Designing a minibinder against a viral tail protein

The target was a tail protein from a viral metagenome.

Target sequence: MADCIVSQITQNLKDRLESLSTYGGTPTVELSRLFLNINDRYPYIEIIGPAVEVETQTHQVTDSKLEYMIKYYINVNDENETENGEITYLTRNVAADIIKHIMNDVSRGNLAQNTKATEYGCDFEIVGEDVEFFVYVVIEIQALIEATDPYLIG

Starting binder sequence: SEEEKKFMEELKEVQEEIKEIKEEAEKEMAKAKSSEEKRRVKMRYFREIEPKVDPIMRKYIRLKRKKS

The two are predicted to dock like this:
């Protein structure tokens, strides 16, 4: 059975990010983080989403905005990522690399109308007695989907 | 250690500062009337958050490296 359009777009993003070149090689990319400890999984990317917002709907077509957050987890134990340089510089370059890589195909293999990067930055989360740092990029994809059949392009 | 406990307290303070910045950005985004205005709001608040995260990350790296 074929996947719905939203699932196909999501898989396209995952496949695209799995070919990203990083200092540590090609990243492990997961749609849902299953592990509390990711030390063995660097370079590691988590895709959060999509959050789906219907912008307009006719009886034939739903115009949907799919919002994803791409989290690149910074390996603080890796000398290549934490050399005595500016951490800010690393953050900006990682975000730029992710954006450039995704934006090479704005149509998501002709599944979508557009792809935009709308925000990027860095942040951290406290996990128990530890802290994880990450670079994030927010991606917005516009998809036209048949109003009565989410398996069909509208 | 005592140093690690103090760092975690600092981390929580920075987290609250960042939360306030994000909440202000959301309020300004709601008032923004154009795509250009929205972009300027995002860039201003990104520039406010980055310098708070960078020093915390540097301190954390130093704390994790005891000897080499």
């Amino acid at each position: 059975m074929a996947d719905c359009i939203v699932s196909q777009i999501t898989q396209n993003l995952k496949d695209r990010l799995e070919s990203l070149s990083t200092y540590g090689g090609t990243p492990t990319v997961e749609l849902s983080r299953l592990f509390l400890n990711i030390n063995d999984r660097y370079p590691y990317i988590e895709i959060i989403g999509p959050a789906v917002e219907v912008e307009t709907q006719t009886h034939q077509v739903t115009d949907s905005k799919l919002e994803y957050m791409i989290k690149y987890y910074i390996n603080v134990n890796d000398e290549n990522e934490t050399e005595n340089g500016e951490i800010t510089y690393l953050t900006r370059n990682v975000a730029a690399d992710i954006i450039k890589h995704i934006m090479n195909d704005v149509s998501r293999g002709n599944l979508a109308q557009n792809t935009k990067a709308t925000e990027y930055g860095c942040d951290f989360e406290i996990v128990g007695e530890d802290v994880e740092f990450f670079v994030y990029v927010v991606i917005e994809i516009q998809a036209l989907i048949e109003a009565t059949d989410p398996y069909l392009i509208g | 250690s005592e140093e690690e406990k103090k760092f975690m307290e600092e981390l929580k303070e920075v987290q609250e500062e960042i939360k306030e910045i994000k909440e202000e950005a959301e309020k300004e985004m709601a008032k923004a009337k154009s795509s250009e205005e929205k972009r300027r709001v995002k860039m201003r608040y990104f520039r406010e958050i980055e310098p708070k995260v960078d020093p915390i990350m540097r301190k954390y790296i130093r704390l994790k490296r005891k000897k080499s």

All structures and binding effects described here were predicted by computer, and none was measured.

Round 1 made Ile56Phe + Arg65Ser in the binder's second helix, where Ile56 lay against target Phe133 and Arg65 hydrogen-bonded to target Thr82. The variant ranked lower, leaving the starting design as the current lead. It could not be placed reliably on the target, so crowding by the new ring and loss of the hydrogen bond were only possible explanations.

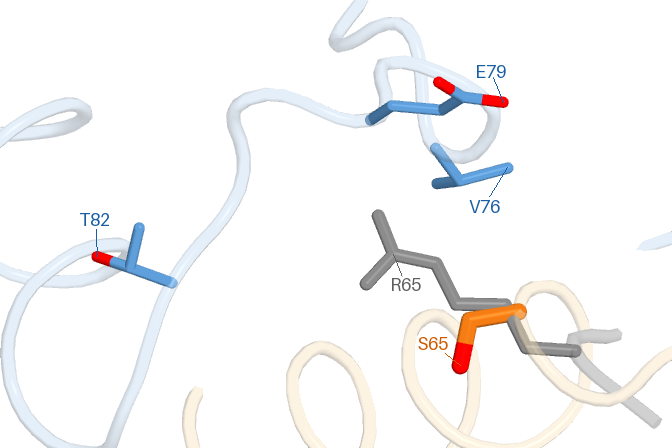
Arg65Ser is shown with the old side chain in gray, the new one in orange, and target Val76, Glu79 and Thr82 in blue. The close-ups each come from a single predicted structure, whose polar contacts are dashed; the text follows the consensus of the predictions, so the two can differ.

Round 2 tried Glu50Pro in the second helix, replacing a glutamate that formed a salt bridge with target Arg92 and touched Cys122. Predicted binding improved, and this became the current lead. Proline kept only the Cys122 contact. Nearby, binder Asp54 traded its hydrogen bond to target Thr88 for one to the Ile87 backbone, although it also approached the like-charged Glu86. Proline tends to bend helices, so a local change of fit may have outweighed the lost salt bridge.

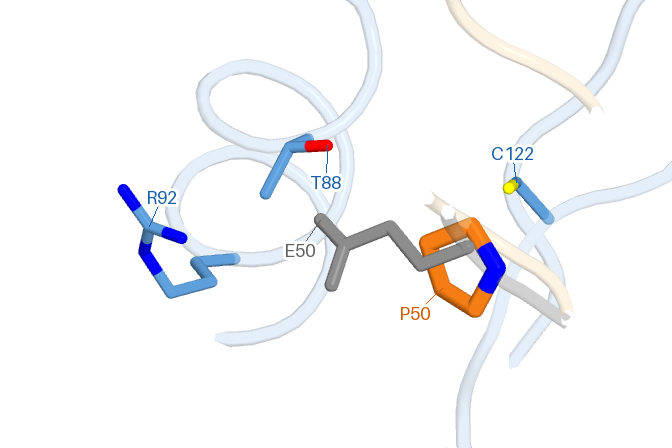
Glu50Pro is shown with target Thr88, Arg92 and Cys122.

Round 3 combined Phe46Arg + Ile56Trp in the second helix, at residues touching target Glu119 and Phe133, respectively. The pair ranked lower and was dropped. No dependable model of the complex emerged. This was another loss involving an aromatic ring at binder position 56, hinting at limited room, but neither ring was tested alone.

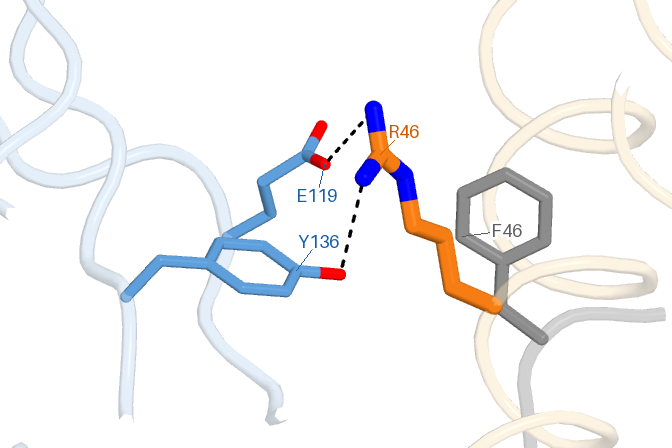
Phe46Arg is shown with target Glu119 and Tyr136.

Round 4 introduced Met57Gln where the second helix met a hydrophobic cluster of target Ile74, Ile87 and Phe133. Predicted binding was reduced, so methionine stayed. Glutamine still reached Ile87 and Phe133 but lost Ile74. Placing a polar amide among nonpolar groups probably cost more than binder Asp54 recovered by renewing its hydrogen bond to target Thr88.

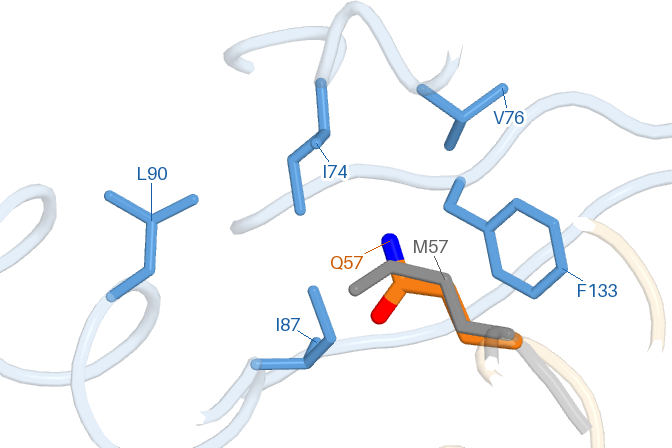
Met57Gln is shown with target Ile74, Val76, Ile87, Leu90 and Phe133.

Round 5 tested Arg65Phe near the end of the second helix, where the current lead's arginine formed a salt bridge with target Glu83. This mutation ranked lower and was discarded. Its contacts were too uncertain to read, though a bulky nonpolar ring may have been a poor match for this acidic edge of the site.

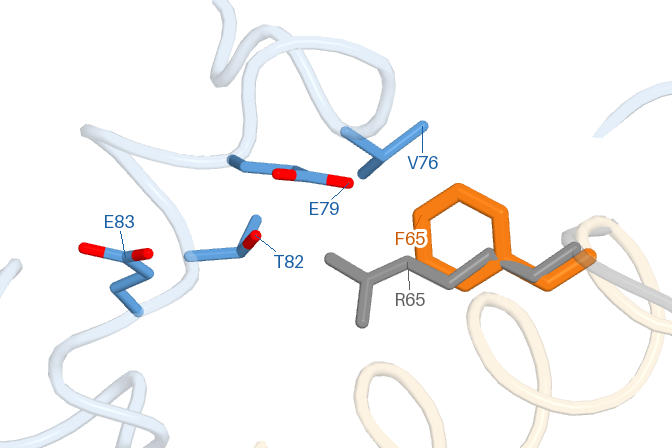
Arg65Phe is shown with target Val76, Glu79, Thr82 and Glu83.

Round 6 moved to the first helix with Gln15Leu, changing a residue that rested on target Phe124. The result was reduced predicted binding, and glutamine was retained. Leucine would ordinarily suit an aromatic neighbor, and without a trustworthy bound structure the loss went unexplained.

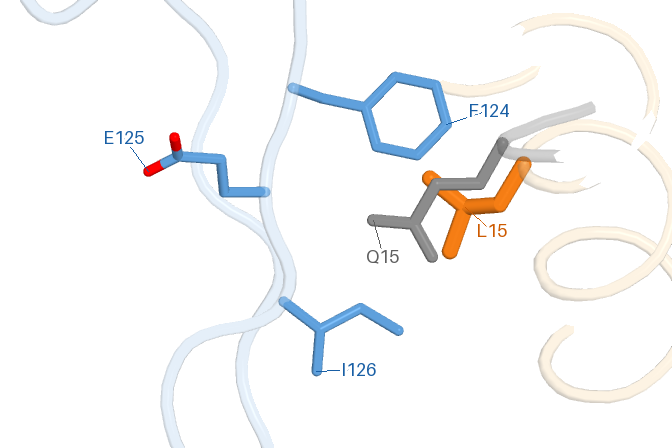
Gln15Leu is shown with target Phe124, Glu125 and Ile126.

Round 7 made Leu11Ala, shortening a first-helix side chain that contacted target Phe124, Ile126 and Val131. The design ranked higher and became the current lead. Alanine only grazed Phe124 and Ile126, but binder Phe7 and Met8 now reached target Val131, and binder Val53 met target Asp123. Removing bulk may have let the surrounding residues settle closer.

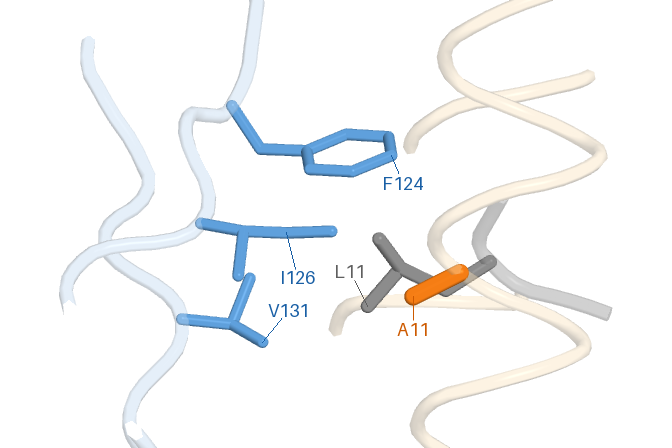
Leu11Ala is shown with target Phe124, Ile126 and Val131.

Round 8 tried Ile56Leu, at a residue now touching target Phe124 and Phe133. Predicted binding was essentially unchanged, and isoleucine stayed. Leucine contacted the same rings, suggesting that either shape of this aliphatic side chain fitted. Elsewhere, binder Met8 gained contact with target Glu129 and Asp130, while binder Arg65 lost its salt bridge.

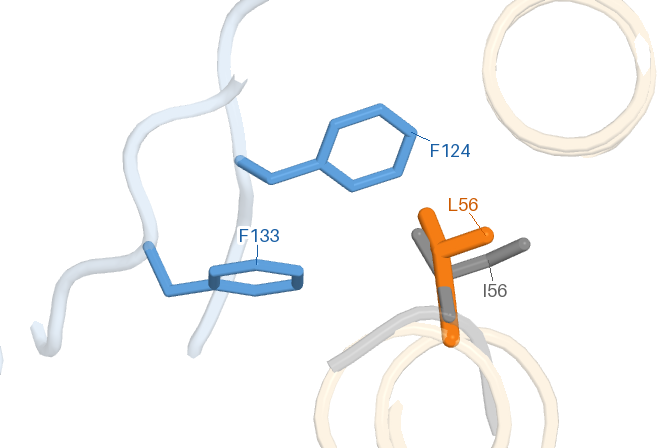
Ile56Leu is shown with target Phe124 and Phe133.

Round 9 reversed a first-helix charge with Lys12Glu, where lysine leaned on target Ile126. The variant ranked about level with the current lead and was not adopted. Glutamate also touched Ile126, so the contact probably relied on the side chain's carbon stem more than its charge.

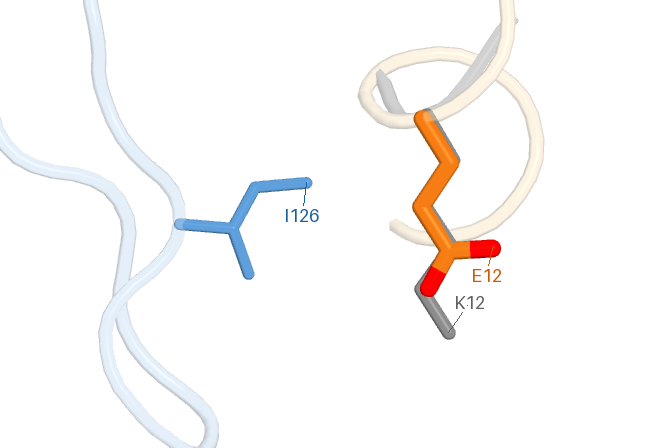
Lys12Glu is shown with target Ile126.

Round 10 tested Pro50Leu, replacing the proline beside target Cys122. It ranked lower, and proline remained. Leucine kept Cys122 and added target Thr88, while binder Lys42 gained a hydrogen bond to the target Thr118 backbone. These added contacts did not explain the loss, though a large nonpolar group may have suited this partly polar spot poorly.

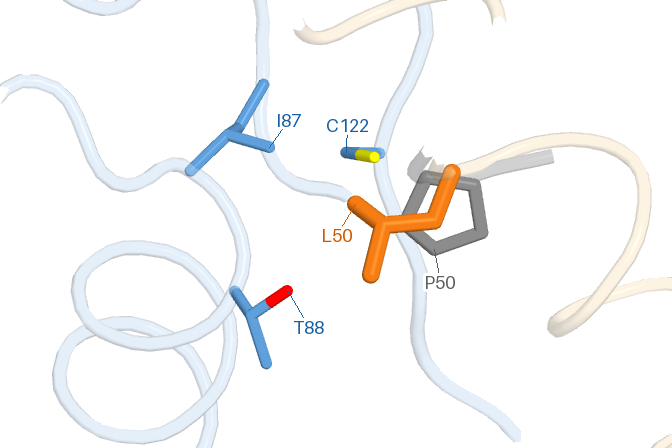
Pro50Leu is shown with target Ile87, Thr88 and Cys122.

Round 11 brought Glu4Arg + Lys12Arg + Tyr45Lys. Binder Lys12 touched target Ile126, while Glu4 in the first helix and Tyr45 in the second had no consistent partner. Predicted binding improved greatly, and all three mutations entered the current lead. Arg4 hydrogen-bonded to the backbone of target Glu129, Arg12 kept the Ile126 contact, and Lys45 formed a salt bridge with target Glu119. Binder Lys64 also met target Val76. Positive charge near acidic parts of the target plausibly helped, although no single mutation could be credited.

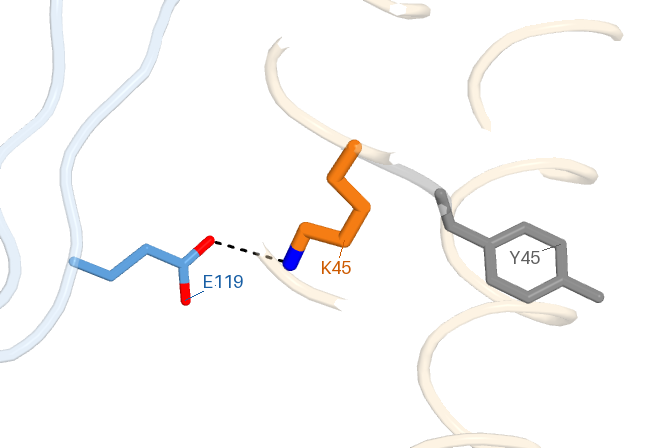
Tyr45Lys is shown with target Glu119.

Round 12 made Arg39Glu + Pro50Glu in the second helix. Arg39 had no lasting contact, and Pro50 now lay against target Thr88 and Cys122. The pair ranked higher and was carried forward. Glu39 only brushed target Thr118, whereas Glu50 kept proline's contacts, hydrogen-bonded to Thr88 and restored the salt bridge with target Arg92. Binder Phe46 also reached Arg92. Since proline had beaten glutamate in round 2, either the intervening mutations had changed what suited position 50, or Glu39 supplied the gain, or both.

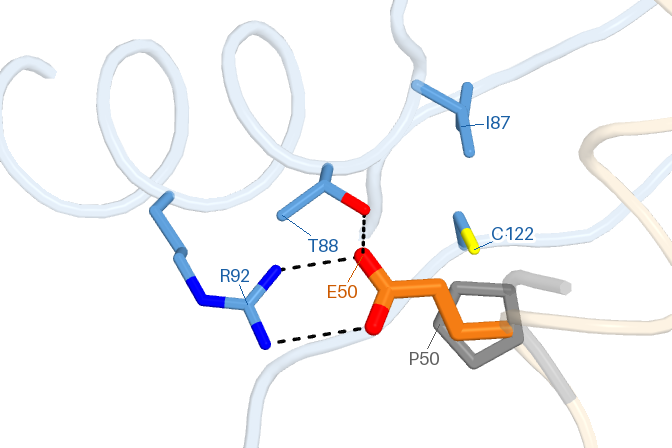
Pro50Glu is shown with target Ile87, Thr88, Arg92 and Cys122.

Round 13 combined Glu50Gln + Met57Phe + Arg65Ile. Glu50 engaged target Thr88, Arg92 and Cys122, Met57 sat against target Ile74, Ile87 and Phe133, and Arg65 touched target Glu79. Predicted binding was reduced, and the set was dropped. Gln50 kept only the Thr88 hydrogen bond, and Ile65 found no regular partner. Phe57 lost Ile74 and spread toward target Thr82, Gly85 and Glu86. The missing salt bridge or an ill-fitting ring could have been responsible, but the effects could not be separated.

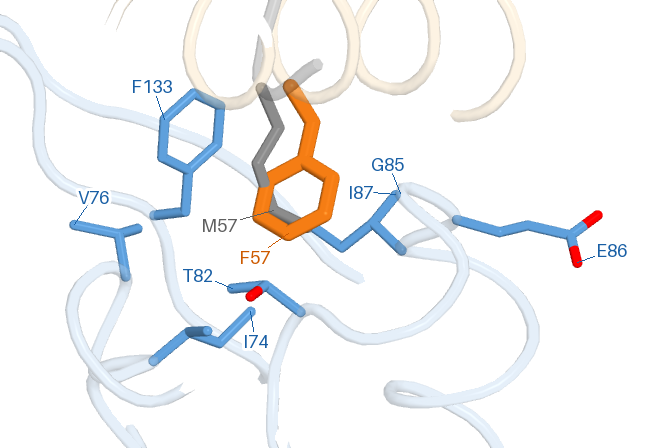
Met57Phe is shown with target Ile74, Val76, Thr82, Gly85, Glu86, Ile87 and Phe133.

Round 14 tried Phe46Leu + Arg65His. Phe46 covered target Thr91, Arg92, Tyr120 and Gly121, and Arg65 touched target Glu79. The ranking hardly moved, and neither mutation was kept. Leu46 held Tyr120 and Gly121, while His65 made no persistent contact, suggesting that the lost interactions mattered little in this design.

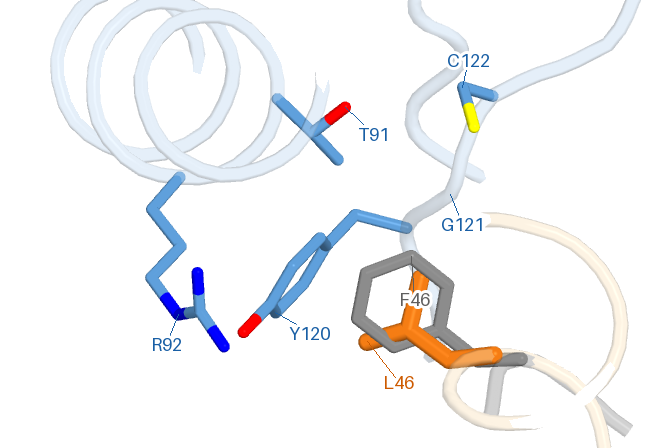
Phe46Leu is shown with target Thr91, Arg92, Tyr120, Gly121 and Cys122.

Round 15 introduced Lys42Leu + Tyr60Trp in the second helix. Lys42 touched target Glu119 and hydrogen-bonded to the Thr118 backbone. Tyr60 lay against target Val76, Val131 and Phe133, with hydrogen bonds to Asp130 and the Val131 backbone. Predicted binding was about the same, so the current lead stood. Leu42 kept only Glu119. Trp60 lost Val76 and the Asp130 hydrogen bond but still touched Asp130 and preserved the rest. Gains elsewhere, including a hydrogen bond from binder Glu50 to the target Thr88 backbone, may have compensated.

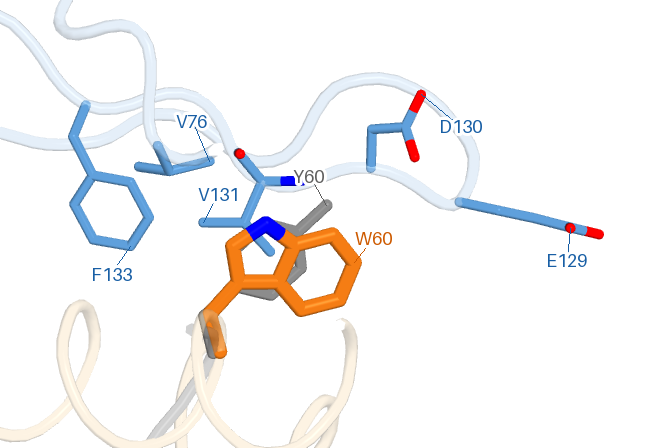
Tyr60Trp is shown with target Val76, Glu129, Asp130, Val131 and Phe133.

Round 16 made Arg12Lys, reverting the residue against target Ile126. The two designs ranked alike, and arginine stayed. Lysine made the same contact, which suggested that the gain in round 11 had come mainly from binder Arg4, Lys45 or both.

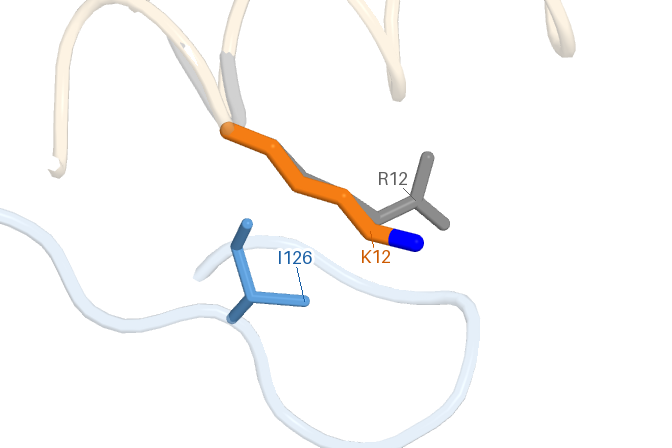
Arg12Lys is shown with target Ile126.

Round 17 tested Glu16Ala at a first-helix position with no regular target contact. It left predicted binding essentially unchanged and was not adopted. Alanine had no partner either, as expected for a position outside the interface.

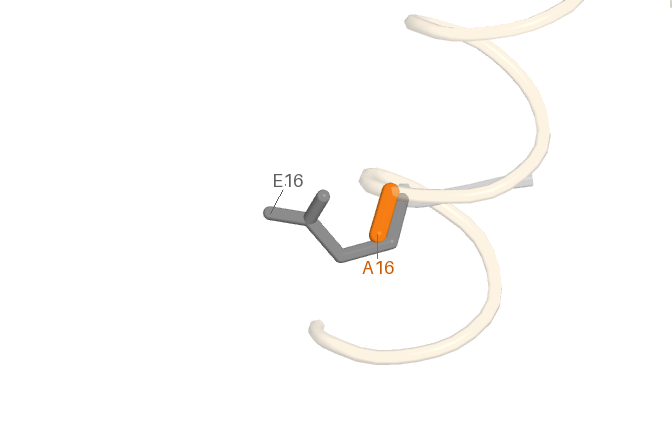
Glu16Ala is shown with no target residue near enough to draw.

Round 18 made Phe46Leu alone, removing the ring that covered target Thr91, Arg92, Tyr120 and Gly121. The variant ranked about the same, and phenylalanine remained. Leucine again held only Tyr120 and Gly121, which apparently sufficed. Read alongside round 14, this implied that Arg65His had also been roughly neutral.

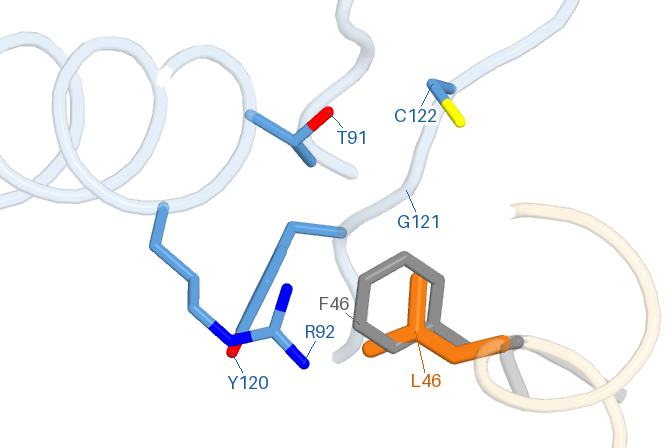
Phe46Leu is shown with target Thr91, Arg92, Tyr120, Gly121 and Cys122.

Round 19 combined Lys22Arg + Ala25Arg + Phe46Met. In the first helix, Lys22 formed a salt bridge with target Asp123 and Ala25 had no stable contact, while Phe46 covered the patch just described. The combination ranked lower and was set aside. Arg22 kept its bridge, and Met46 held target Tyr120 and Gly121, as leucine had. Arg25 paired with target Glu119, but binder Lys45 lost that partner, and binder Ile18 and Val53 lost target Phe124 and Phe133, respectively. The new salt bridge may merely have displaced an existing one while hydrophobic packing loosened.

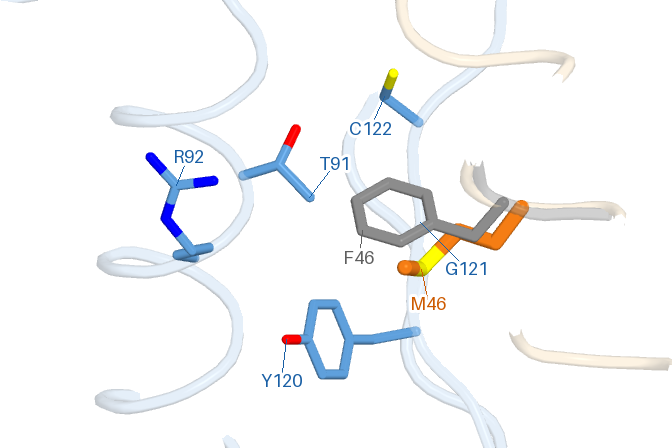
Phe46Met is shown with target Thr91, Arg92, Tyr120, Gly121 and Cys122.

The best design overall came from round 12 and ranked far higher than the start, with a confidently predicted interface. It carried Glu4Arg + Leu11Ala + Lys12Arg + Arg39Glu + Tyr45Lys, position 50 having returned to glutamate.

Final binder sequence: SEERKKFMEEAREVQEEIKEIKEEAEKEMAKAKSSEEKERVKMRKFREIEPKVDPIMRKYIRLKRKKS

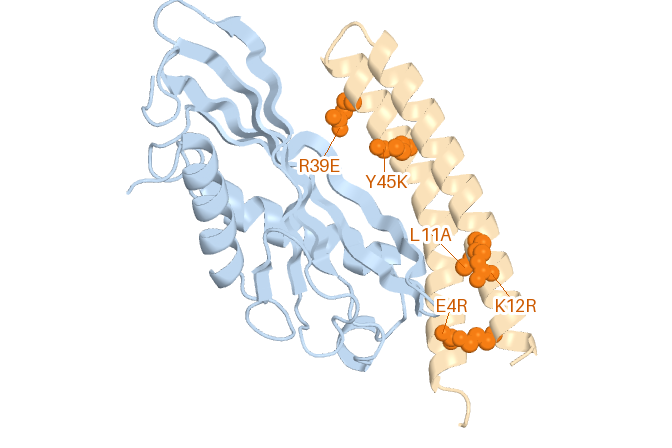
The final complex is shown with the target in pale blue, the binder in pale orange, and side chains that differ from the start as orange spheres.

The predictions favored a binder that covered the target's hydrophobic surface around Ile87, Phe124, Val131 and Phe133. The second helix did so with Val53, an aliphatic residue at 56, methionine at 57 and an aromatic residue at 60, while Ile61 and Lys64 met target Val76. Phenylalanine or leucine served at binder position 46. On the first helix, the predictions preferred glutamine to leucine at 15 and a small alanine at 11, with Phe7, Met8, Val14 and Ile18 supplying further packing.

Around that center, the favored design matched the target's charges: binder Arg4, Lys22, Lys45 and Glu50 paired with target Asp130, Asp123, Glu119 and Arg92, respectively, although glutamate at 50 came out ahead of proline only in a later design that also gained Glu39. Binder positions 12 and 16 tolerated the changes tried. The predictions argued against glutamine at 57, leucine at 50 and phenylalanine at 65. On the weaker evidence of combined mutations, they also discouraged large rings at 56 or 57 and a second basic residue competing for target Glu119.